Biochemist: The target is an AMP-dependent synthetase/ligase domain-containing protein from Planctomycetota, possibly just one domain of it.

Its sequence is: MPSDLEQVRTIKSQTLAIIAELTANPKPTYYIDGQTVSWNDYLTNLQATVDWCERKLAGEEPFEIHSQGMT

The starting antibody Fv, with its heavy (H:) and light (L:) chains each numbered sequentially, is: VH: QVQLQQSGPEVVKPGASVKMSCKASGYNFTSSAMHWVRQKPGQGLDWIGYIFIQLGYPDYDEKFKGKATLTSDTSTSTAYMELSSLRSEDTAVYYCARELDYREGGWALAYWGQGTLVTVSS VL: DIVMTQSPDSLAVSLGERVTMNCKSSQSLLYSPKNKNALAWYQQKPGQSPKLLIYWASTRASGVPDRFSGSGSGTDFTLTISSVQAEDVAVYYCQQLLLSYTFGGGTKLEIK

This is the structural model for those sequences.
């Protein structure tokens, strides 16, 4: 069973793939979970999800390993 | 216009549970997190937790784990908080507050409900 | 948990005076991916809900007067009111939004 962090990484990856599709092939509206959603609102929700994933990962990862590579 | 309308005051006995609501309007409900904040009489602000609406994912401050339960209903744009095993020290005003979404710049509680007073009396 | 400490607990100033109040965190609030400090300031007037003043340490929220400014980084942050008005009587709270989203204890501002 994947850990919570592994699941967050999977959610981030899948969400980024959807964003890539949305920007490459935009439609004016989408039908999501029984609701009509504008392209702008759908993109905003996906961006919020990526931001949330990055926030969760930043709070859980060892910062020293990643910081050593930044100069 | 963003509005957060909270449910009315509650008076309960020790040991009871209460479930309060926060009805949102005027924005994309699923684009941000809803936070809950406690303020005991004459005291400061105390963060309880949030629920990230898009995923239905709650996160809690450690001292509220097992005490507070955060849920939401996207069909009615309503967030809920249930408080269990209430004691007199749980008497407080409870606020819901909307976090800014990604496009608004994020990471701040810009919109607040009017608060729900919960009184736990013996 | 990140502990947030505000000082002073209260202060009283004359109208038009410059006011500073401080917020200190037990660990850095720098969010490296955005290179910004996850720190917000709120104003709460008596009998009202809190109102956002500042976020990301120094960004003024919409509709907030220019006399309010935020500064600082890492663990040390300051809210400044350049010329205090009568309507600024309130308690001011800082909040970190990096981890567990803790509030400071507040600073009460009064007018002499």
């Amino acid at each position: 069973m994947p850990s919570d962090l592994e699941q967050v990484r999977t959610i981030k990856s899948q969400t980024l793939a959807i964003i890539a599709e949305l920007t490459a092939n935009p439609k004016p509206t989408y039908y999501i979970d029984g609701q009509t959603v504008s392209w702008n609102d759908y993109l905003t929700n996906l961006q919020a999800t990526v931001d949330w994933c990055e926030r969760k990962l930043a709070g859980e990862e060892p910062f020293e390993i990643h910081s050593q590579g930044m100069t | 216009q963003v509005q957060l309308q909270q449910s009315g005051p509650e008076v309960v006995k020790p040991g009871a549970s209460v479930k309060m609501s926060c009805k949102a309007s005027g924005y994309n409900f699923t684009s941000s997190a809803m936070h809950w904040v406690r303020q005991k009489p004459g005291q400061g602000l105390d963060w309880i937790g949030y629920i990230f609406i898009q995923l239905g994912y709650p996160d809690y401050d450690e001292k509220f784990k097992g005490k507070a339960t955060l849920t939401s209903d996207t069909s009615t744009s309503t967030a809920y908080m249930e408080l269990s095993s209430l004691r007199s020290e749980d008497t407080a005003v409870y606020y819901c507050a909307r976090e800014l979404d990604y496009r608004e710049g994020g990471w701040a509680l810009a919109y607040w409900g009017q608060g729900t007073l919960v009184t736990v009396s013996s | 948990d990140i502990v947030m400490t505000q000082s002073p607990d209260s202060l009283a100033v004359s109208l038009g005076e410059r006011v500073t109040m401080n917020c200190k965190s037990s660990q850095s609030l720098l969010y490296s991916p955005k290179n910004k400090n996850a720190l917000a300031w709120y104003q709460q007037k008596p009998g009202q809900s809190p109102k956002l003043l500042i976020y990301w340490a120094s960004t003024r929220a919409s509709g907030v007067p220019d006399r309010f400014s935020g500064s600082g980084s890492g663990t040390d942050f300051t809210l400044t009111i350049s010329s205090v008005q009568a309507e600024d009587v309130a308690v001011y709270y800082c909040q970190q939004l990096l981890l567990s989203y803790t509030f400071g204890g507040g600073t009460k501002l009064e007018i002499k």

Structural biologist: All structures and outcomes here are model predictions, so experiments might show different effects on binding.

Biochemist: What does L:Ser32 to Lys do in the first round?

Structural biologist: It is level with the starting design by the score, and is not kept. Neither side chain at this CDR-L1 position makes a lasting contact with the target, so the added charge apparently finds no partner.

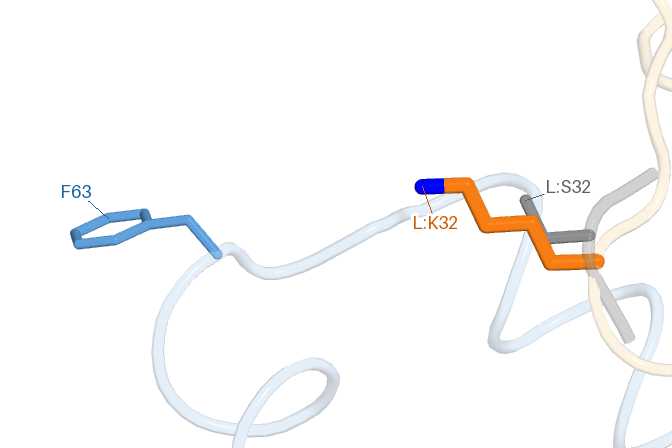
L:Ser32 to Lys near the target's Phe63, with the old side chain gray, the new one orange and target residues blue. Each close-up shows one of several predicted models, with close polar atoms joined by dashes; the discussion ignores those that don't recur across predictions.

Biochemist: And its neighbor, L:Tyr31 to Trp?

Structural biologist: That is inferior by the score. Tyrosine lies against the target's Arg55 and Ala58, whereas tryptophan trades Arg55 for Glu54. The target's Asp51 also loses its salt bridge with L:Lys34 and its packing with H:Tyr102. The larger ring seems to disturb nearby contacts.

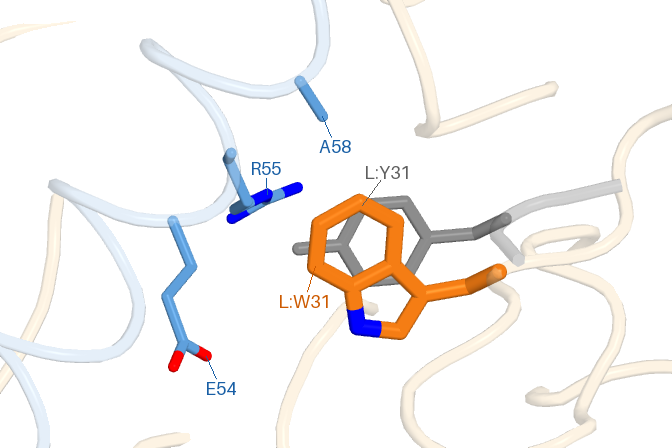
L:Tyr31 to Trp, with the target's Glu54, Arg55 and Ala58.

Biochemist: What about H:Phe52 to Leu, H:Arg103 to Leu and H:Trp107 to Gln together?

Structural biologist: By the score they are far inferior, and the antibody cannot be placed reliably. Originally H:Phe52 in CDR-H2 covers the target's Ala48, Thr49 and Trp52. In CDR-H3, H:Arg103 hydrogen-bonds to the target's Thr44, while H:Trp107 hydrogen-bonds to its Asp51 and rests on its Arg55. Altering three contact points at once probably removes too much, but we cannot apportion the blame.

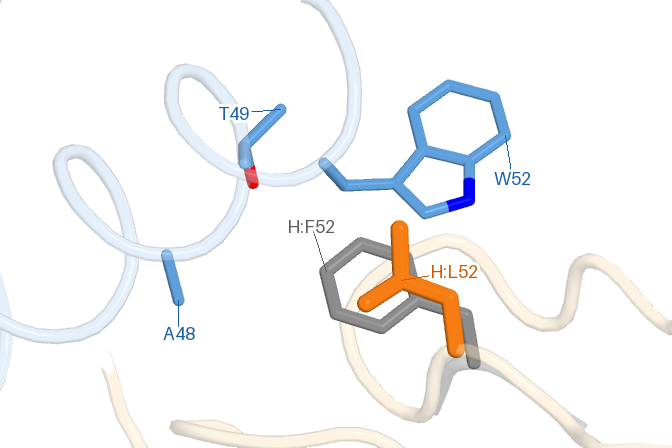
H:Phe52 to Leu, with the target's Ala48, Thr49 and Trp52.

Biochemist: How does H:Tyr102 to Ser fare?

Structural biologist: It roughly ties by the score, so tyrosine stays. This CDR-H3 ring packs against the target's Gln47 and Asp51, while serine hydrogen-bonds to Asp51. That bond may offset the lost packing and the other losses: the hydrogen bonds of H:Gln54 and H:Trp107, and L:Tyr31's contact with the target's Arg55.

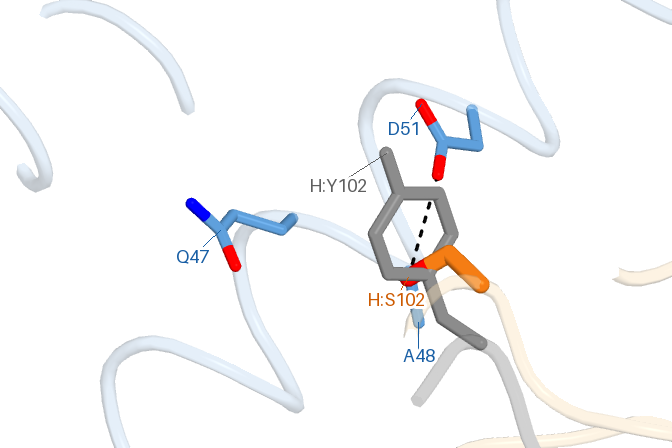
H:Tyr102 to Ser, with the target's Gln47, Ala48 and Asp51.

Biochemist: Suppose we combine H:Tyr57 to Phe, L:Ser32 to Val and L:Leu97 to Val.

Structural biologist: The combination is inferior by the score. H:Phe57 in CDR-H2 keeps the target's Trp52 and reaches its Ile11, and L:Val32 makes no steady contact. In CDR-L3, L:Val97 lacks leucine's backbone hydrogen bond to the target's Arg55. The antibody shifts, costing H:Gln54 its bond to the target's Asn45 and H:Arg103 its hold on Thr44. Those losses plausibly outweigh the gain.

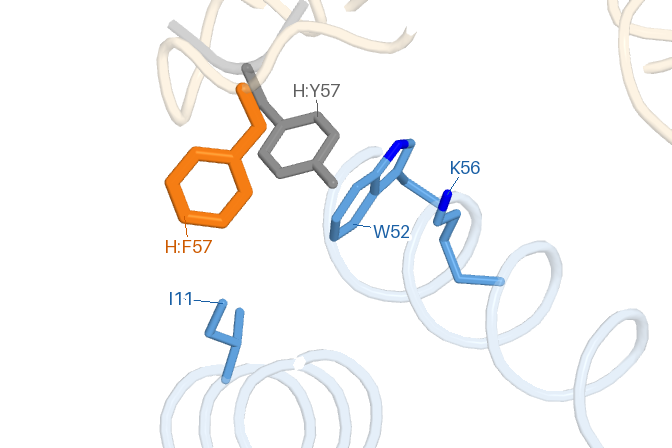
H:Tyr57 to Phe, with the target's Ile11, Trp52 and Lys56.

Biochemist: And H:Ser31 to Ala in CDR-H1?

Structural biologist: It is about equal by the score and is not adopted. Serine only grazes the target's Thr44, Asn45 and Ala48, and alanine settles against Asn45. The hydroxyl seems dispensable.

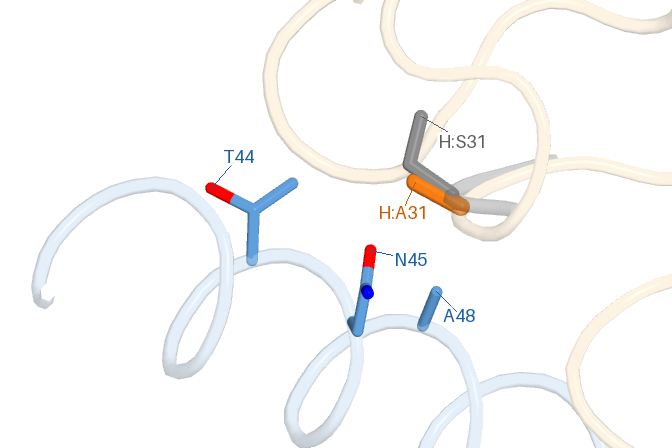
H:Ser31 to Ala, with the target's Thr44, Asn45 and Ala48.

Biochemist: What happens with H:Phe52 to Trp, H:Tyr57 to Phe and L:Ser32 to Asn?

Structural biologist: This variant is far inferior by the score. H:Trp52 retains the target's Ala48 and Trp52 but loses Thr49, and H:Gln54 loses its hydrogen bond. H:Phe57 still meets the target's Trp52, and L:Asn32 has no steady partner. Tryptophan may fit this helical surface poorly, though the round does not isolate it.

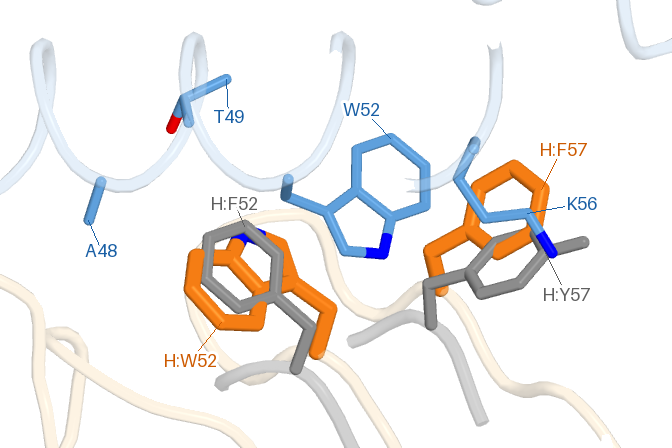
H:Phe52 to Trp and H:Tyr57 to Phe, with the target's Ala48, Thr49, Trp52 and Lys56.

Biochemist: How about H:Trp107 to Met, L:Pro33 to Gln and L:Tyr101 to Arg?

Structural biologist: By the score this set is superior, and it becomes the best design so far. H:Met107 keeps the packing on the target's Arg55 but gives up the hydrogen bond to Asp51, which also loses its salt bridge with L:Lys34. L:Gln33 brushes the target's Glu54 and Ala58, which proline did not engage. In CDR-L3, L:Arg101 puts a positive charge near the target's Arg55, where tyrosine used to pack. These contacts do not explain the gain, and no single change can claim it.

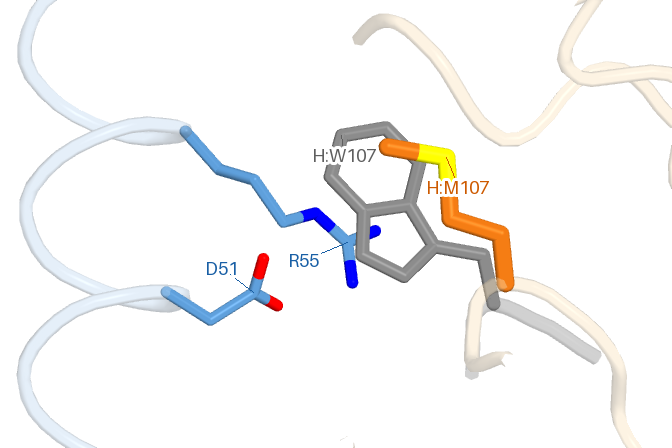
H:Trp107 to Met, with the target's Asp51 and Arg55.

Biochemist: On that background, what does H:Tyr102 to Ser do?

Structural biologist: It draws level by the score, and tyrosine again stays. Packing on the target's Gln47 and Asp51 gives way to a hydrogen bond with Asp51, this time without losses elsewhere. Either kind of contact seems to serve.

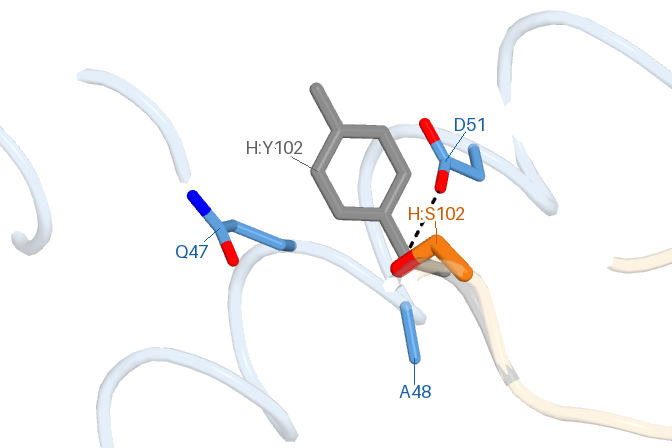
H:Tyr102 to Ser, with the target's Gln47, Ala48 and Asp51.

Biochemist: And H:Tyr57 to Asp?

Structural biologist: Aspartate is inferior by the score. Tyrosine now lies against both Trp52 and Lys56 of the target. Aspartate keeps only Trp52 and forms no salt bridge with the lysine, while H:Leu55 slips off the target's Thr49. A broad ring probably covers this patch better than a short, charged group.

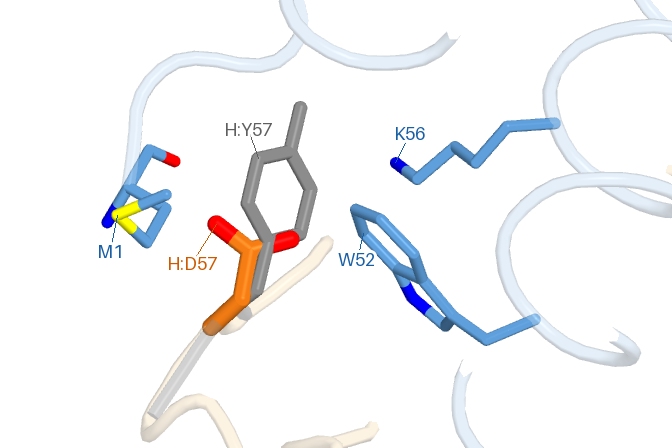
H:Tyr57 to Asp, with the target's Met1, Trp52 and Lys56.

Biochemist: What about H:Leu55 to Ser in the same loop?

Structural biologist: By the score, serine is inferior. Leucine spans the target's Ile11, Thr49 and Trp52, while serine reaches only Trp52. This largely nonpolar patch appears to need a larger hydrophobic side chain.

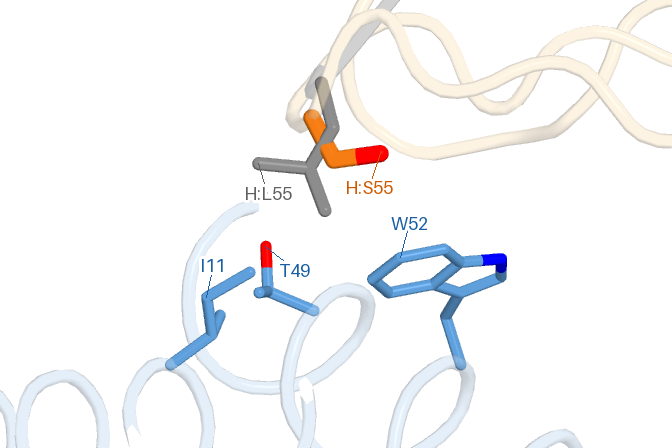
H:Leu55 to Ser, with the target's Ile11, Thr49 and Trp52.

Biochemist: Take H:Arg103 to Lys, H:Met107 to Arg and L:Arg101 to Tyr together.

Structural biologist: They are far inferior by the score. H:Lys103 holds the target's Thr44 but drops the hydrogen bond to Gln47 that arginine now makes. H:Arg107 still packs on the target's Arg55 but brings a like charge to it, while L:Tyr101 swaps such a charge for a hydrogen bond. H:Leu55, H:Tyr102 and L:Tyr31 each lose some packing. Repulsion may contribute, but the best design so far also has an arginine nearby, so charge alone is an incomplete explanation.

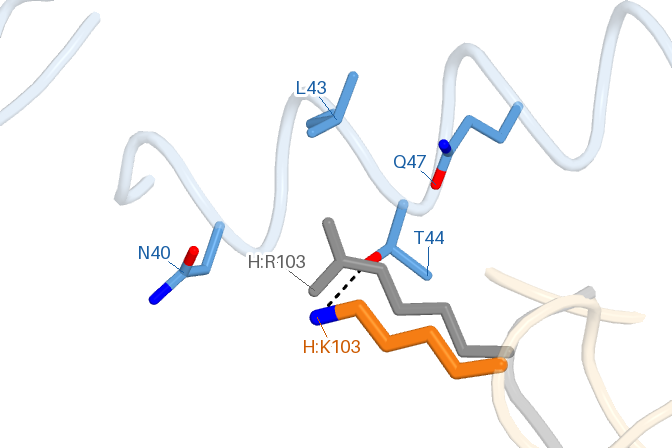
H:Arg103 to Lys, with the target's Asn40, Leu43, Thr44 and Gln47.

Biochemist: What comes of H:Phe52 to Gly, H:Asp59 to Asn and L:Tyr31 to Asn?

Structural biologist: The result is far inferior by the score, with no trustworthy placement on the target. It removes the rings that cover the target's Ala48, Thr49 and Trp52 and its Arg55 and Ala58, along with the CDR-H2 charge that pairs with its Lys56. Any of these could matter.

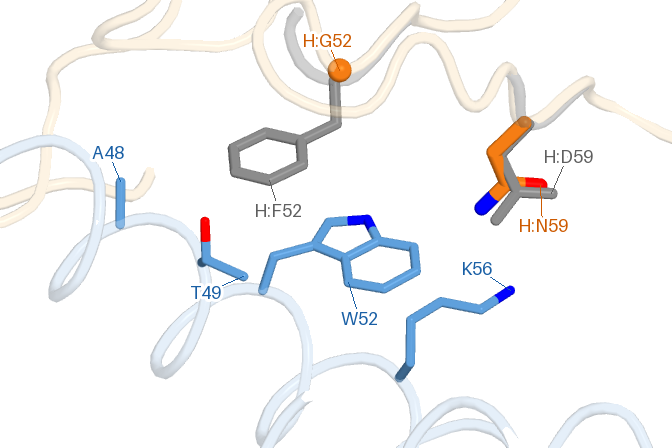
H:Phe52 to Gly and H:Asp59 to Asn, laid onto the earlier design's pose, with the target's Ala48, Thr49, Trp52 and Lys56.

Biochemist: And H:Gln54 to Arg in CDR-H2?

Structural biologist: Arginine is superior by the score and is carried forward. By this stage glutamine only packs against the target's Asn45. Arginine keeps that contact and adds a hydrogen bond to the target's Thr49, so its longer reach is the likely advantage.

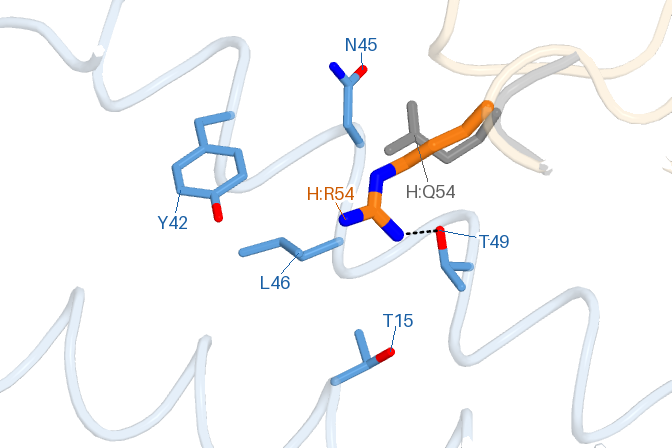
H:Gln54 to Arg, with the target's Thr15, Tyr42, Asn45, Leu46 and Thr49.

Biochemist: What does H:Thr30 to Pro do?

Structural biologist: It is superior by the score and joins the best design so far. Threonine hydrogen-bonds to the target's Asn45, which proline only skims, so the contacts do not account for the gain. Proline might stiffen CDR-H1 in a useful shape, but that is conjecture.

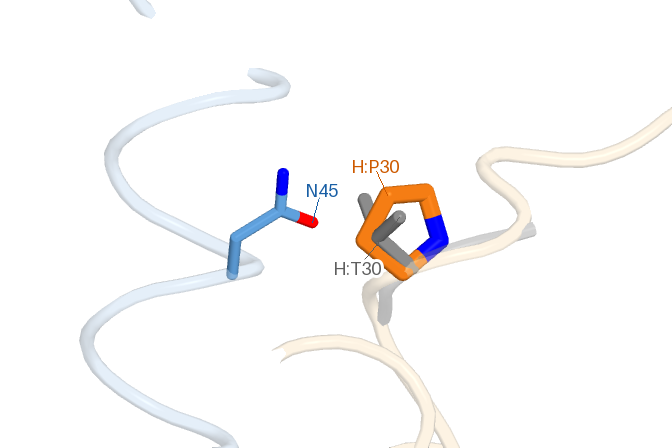
H:Thr30 to Pro, with the target's Asn45.

Biochemist: And H:Tyr102 to Asn?

Structural biologist: By the score it is far inferior. Asparagine loses tyrosine's packing on the target's Gln47 and Asp51 and finds no steady replacement. The antibody moves, breaking hydrogen bonds from the H:Ser31 backbone to the target's Asn45 and from H:Arg103 to its Gln47. Since serine is tolerated on earlier backgrounds, the trouble may be losing hold of Asp51 rather than losing the ring.

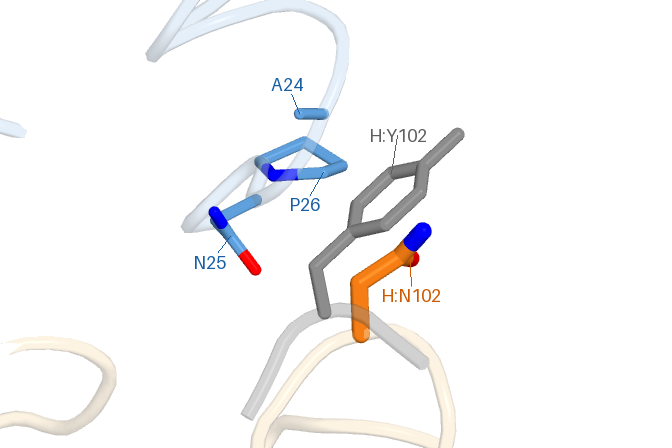
H:Tyr102 to Asn, with the old binder laid onto the new pose and the target's Ala24, Asn25 and Pro26.

Biochemist: Which design is best overall?

Structural biologist: The one carrying H:Pro30, H:Arg54, H:Met107, L:Gln33 and L:Arg101. It is far superior to the start by the score, and its interface is predicted with confidence.

Its sequence is: VH: QVQLQQSGPEVVKPGASVKMSCKASGYNFPSSAMHWVRQKPGQGLDWIGYIFIRLGYPDYDEKFKGKATLTSDTSTSTAYMELSSLRSEDTAVYYCARELDYREGGMALAYWGQGTLVTVSS VL: DIVMTQSPDSLAVSLGERVTMNCKSSQSLLYSQKNKNALAWYQQKPGQSPKLLIYWASTRASGVPDRFSGSGSGTDFTLTISSVQAEDVAVYYCQQLLLSRTFGGGTKLEIK

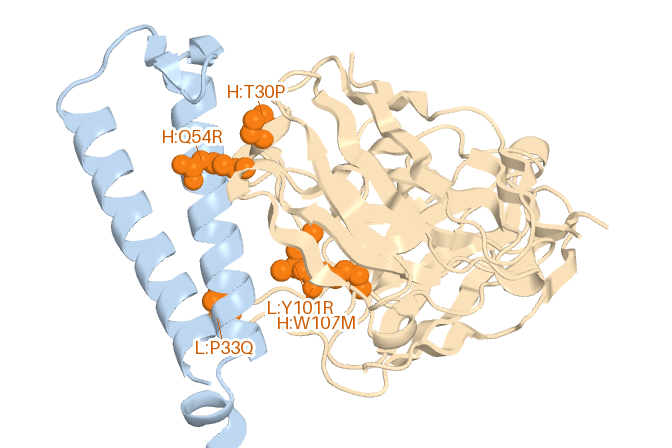
The whole final complex, with the target pale blue, the binder pale orange and side chains that differ from the start as orange spheres.

Biochemist: So what does this target want from a binder?

Structural biologist: The predictions favor covering its helical face from Asn40 to Glu60. Around the target's Trp52, they favor aromatic and hydrophobic side chains: H:Tyr50, H:Phe52, H:Leu55 and H:Tyr57. The target's Arg55 and Lys56 pair with the acidic H:Glu99 and H:Asp59, and Arg55 also receives packing from H:Met107 and L:Tyr31 and a backbone hydrogen bond from L:Leu97.

Along the polar stretch, long hydrogen-bond donors fit, with H:Arg54 reaching the target's Thr49 and H:Arg103 its Thr44 and Gln47. H:Asn28 and the H:Ser31 backbone bond to the target's Asn45, and proline is preferred at H:30. At H:102, tyrosine or serine keeps hold of the target's Asp51.

The predictions disfavor small polar replacements for H:Leu55 or H:Tyr57, tryptophan at L:31 and asparagine at H:102. Every variant replacing H:Phe52 also fares much worse, though always alongside other changes, so they favor leaving that ring in place.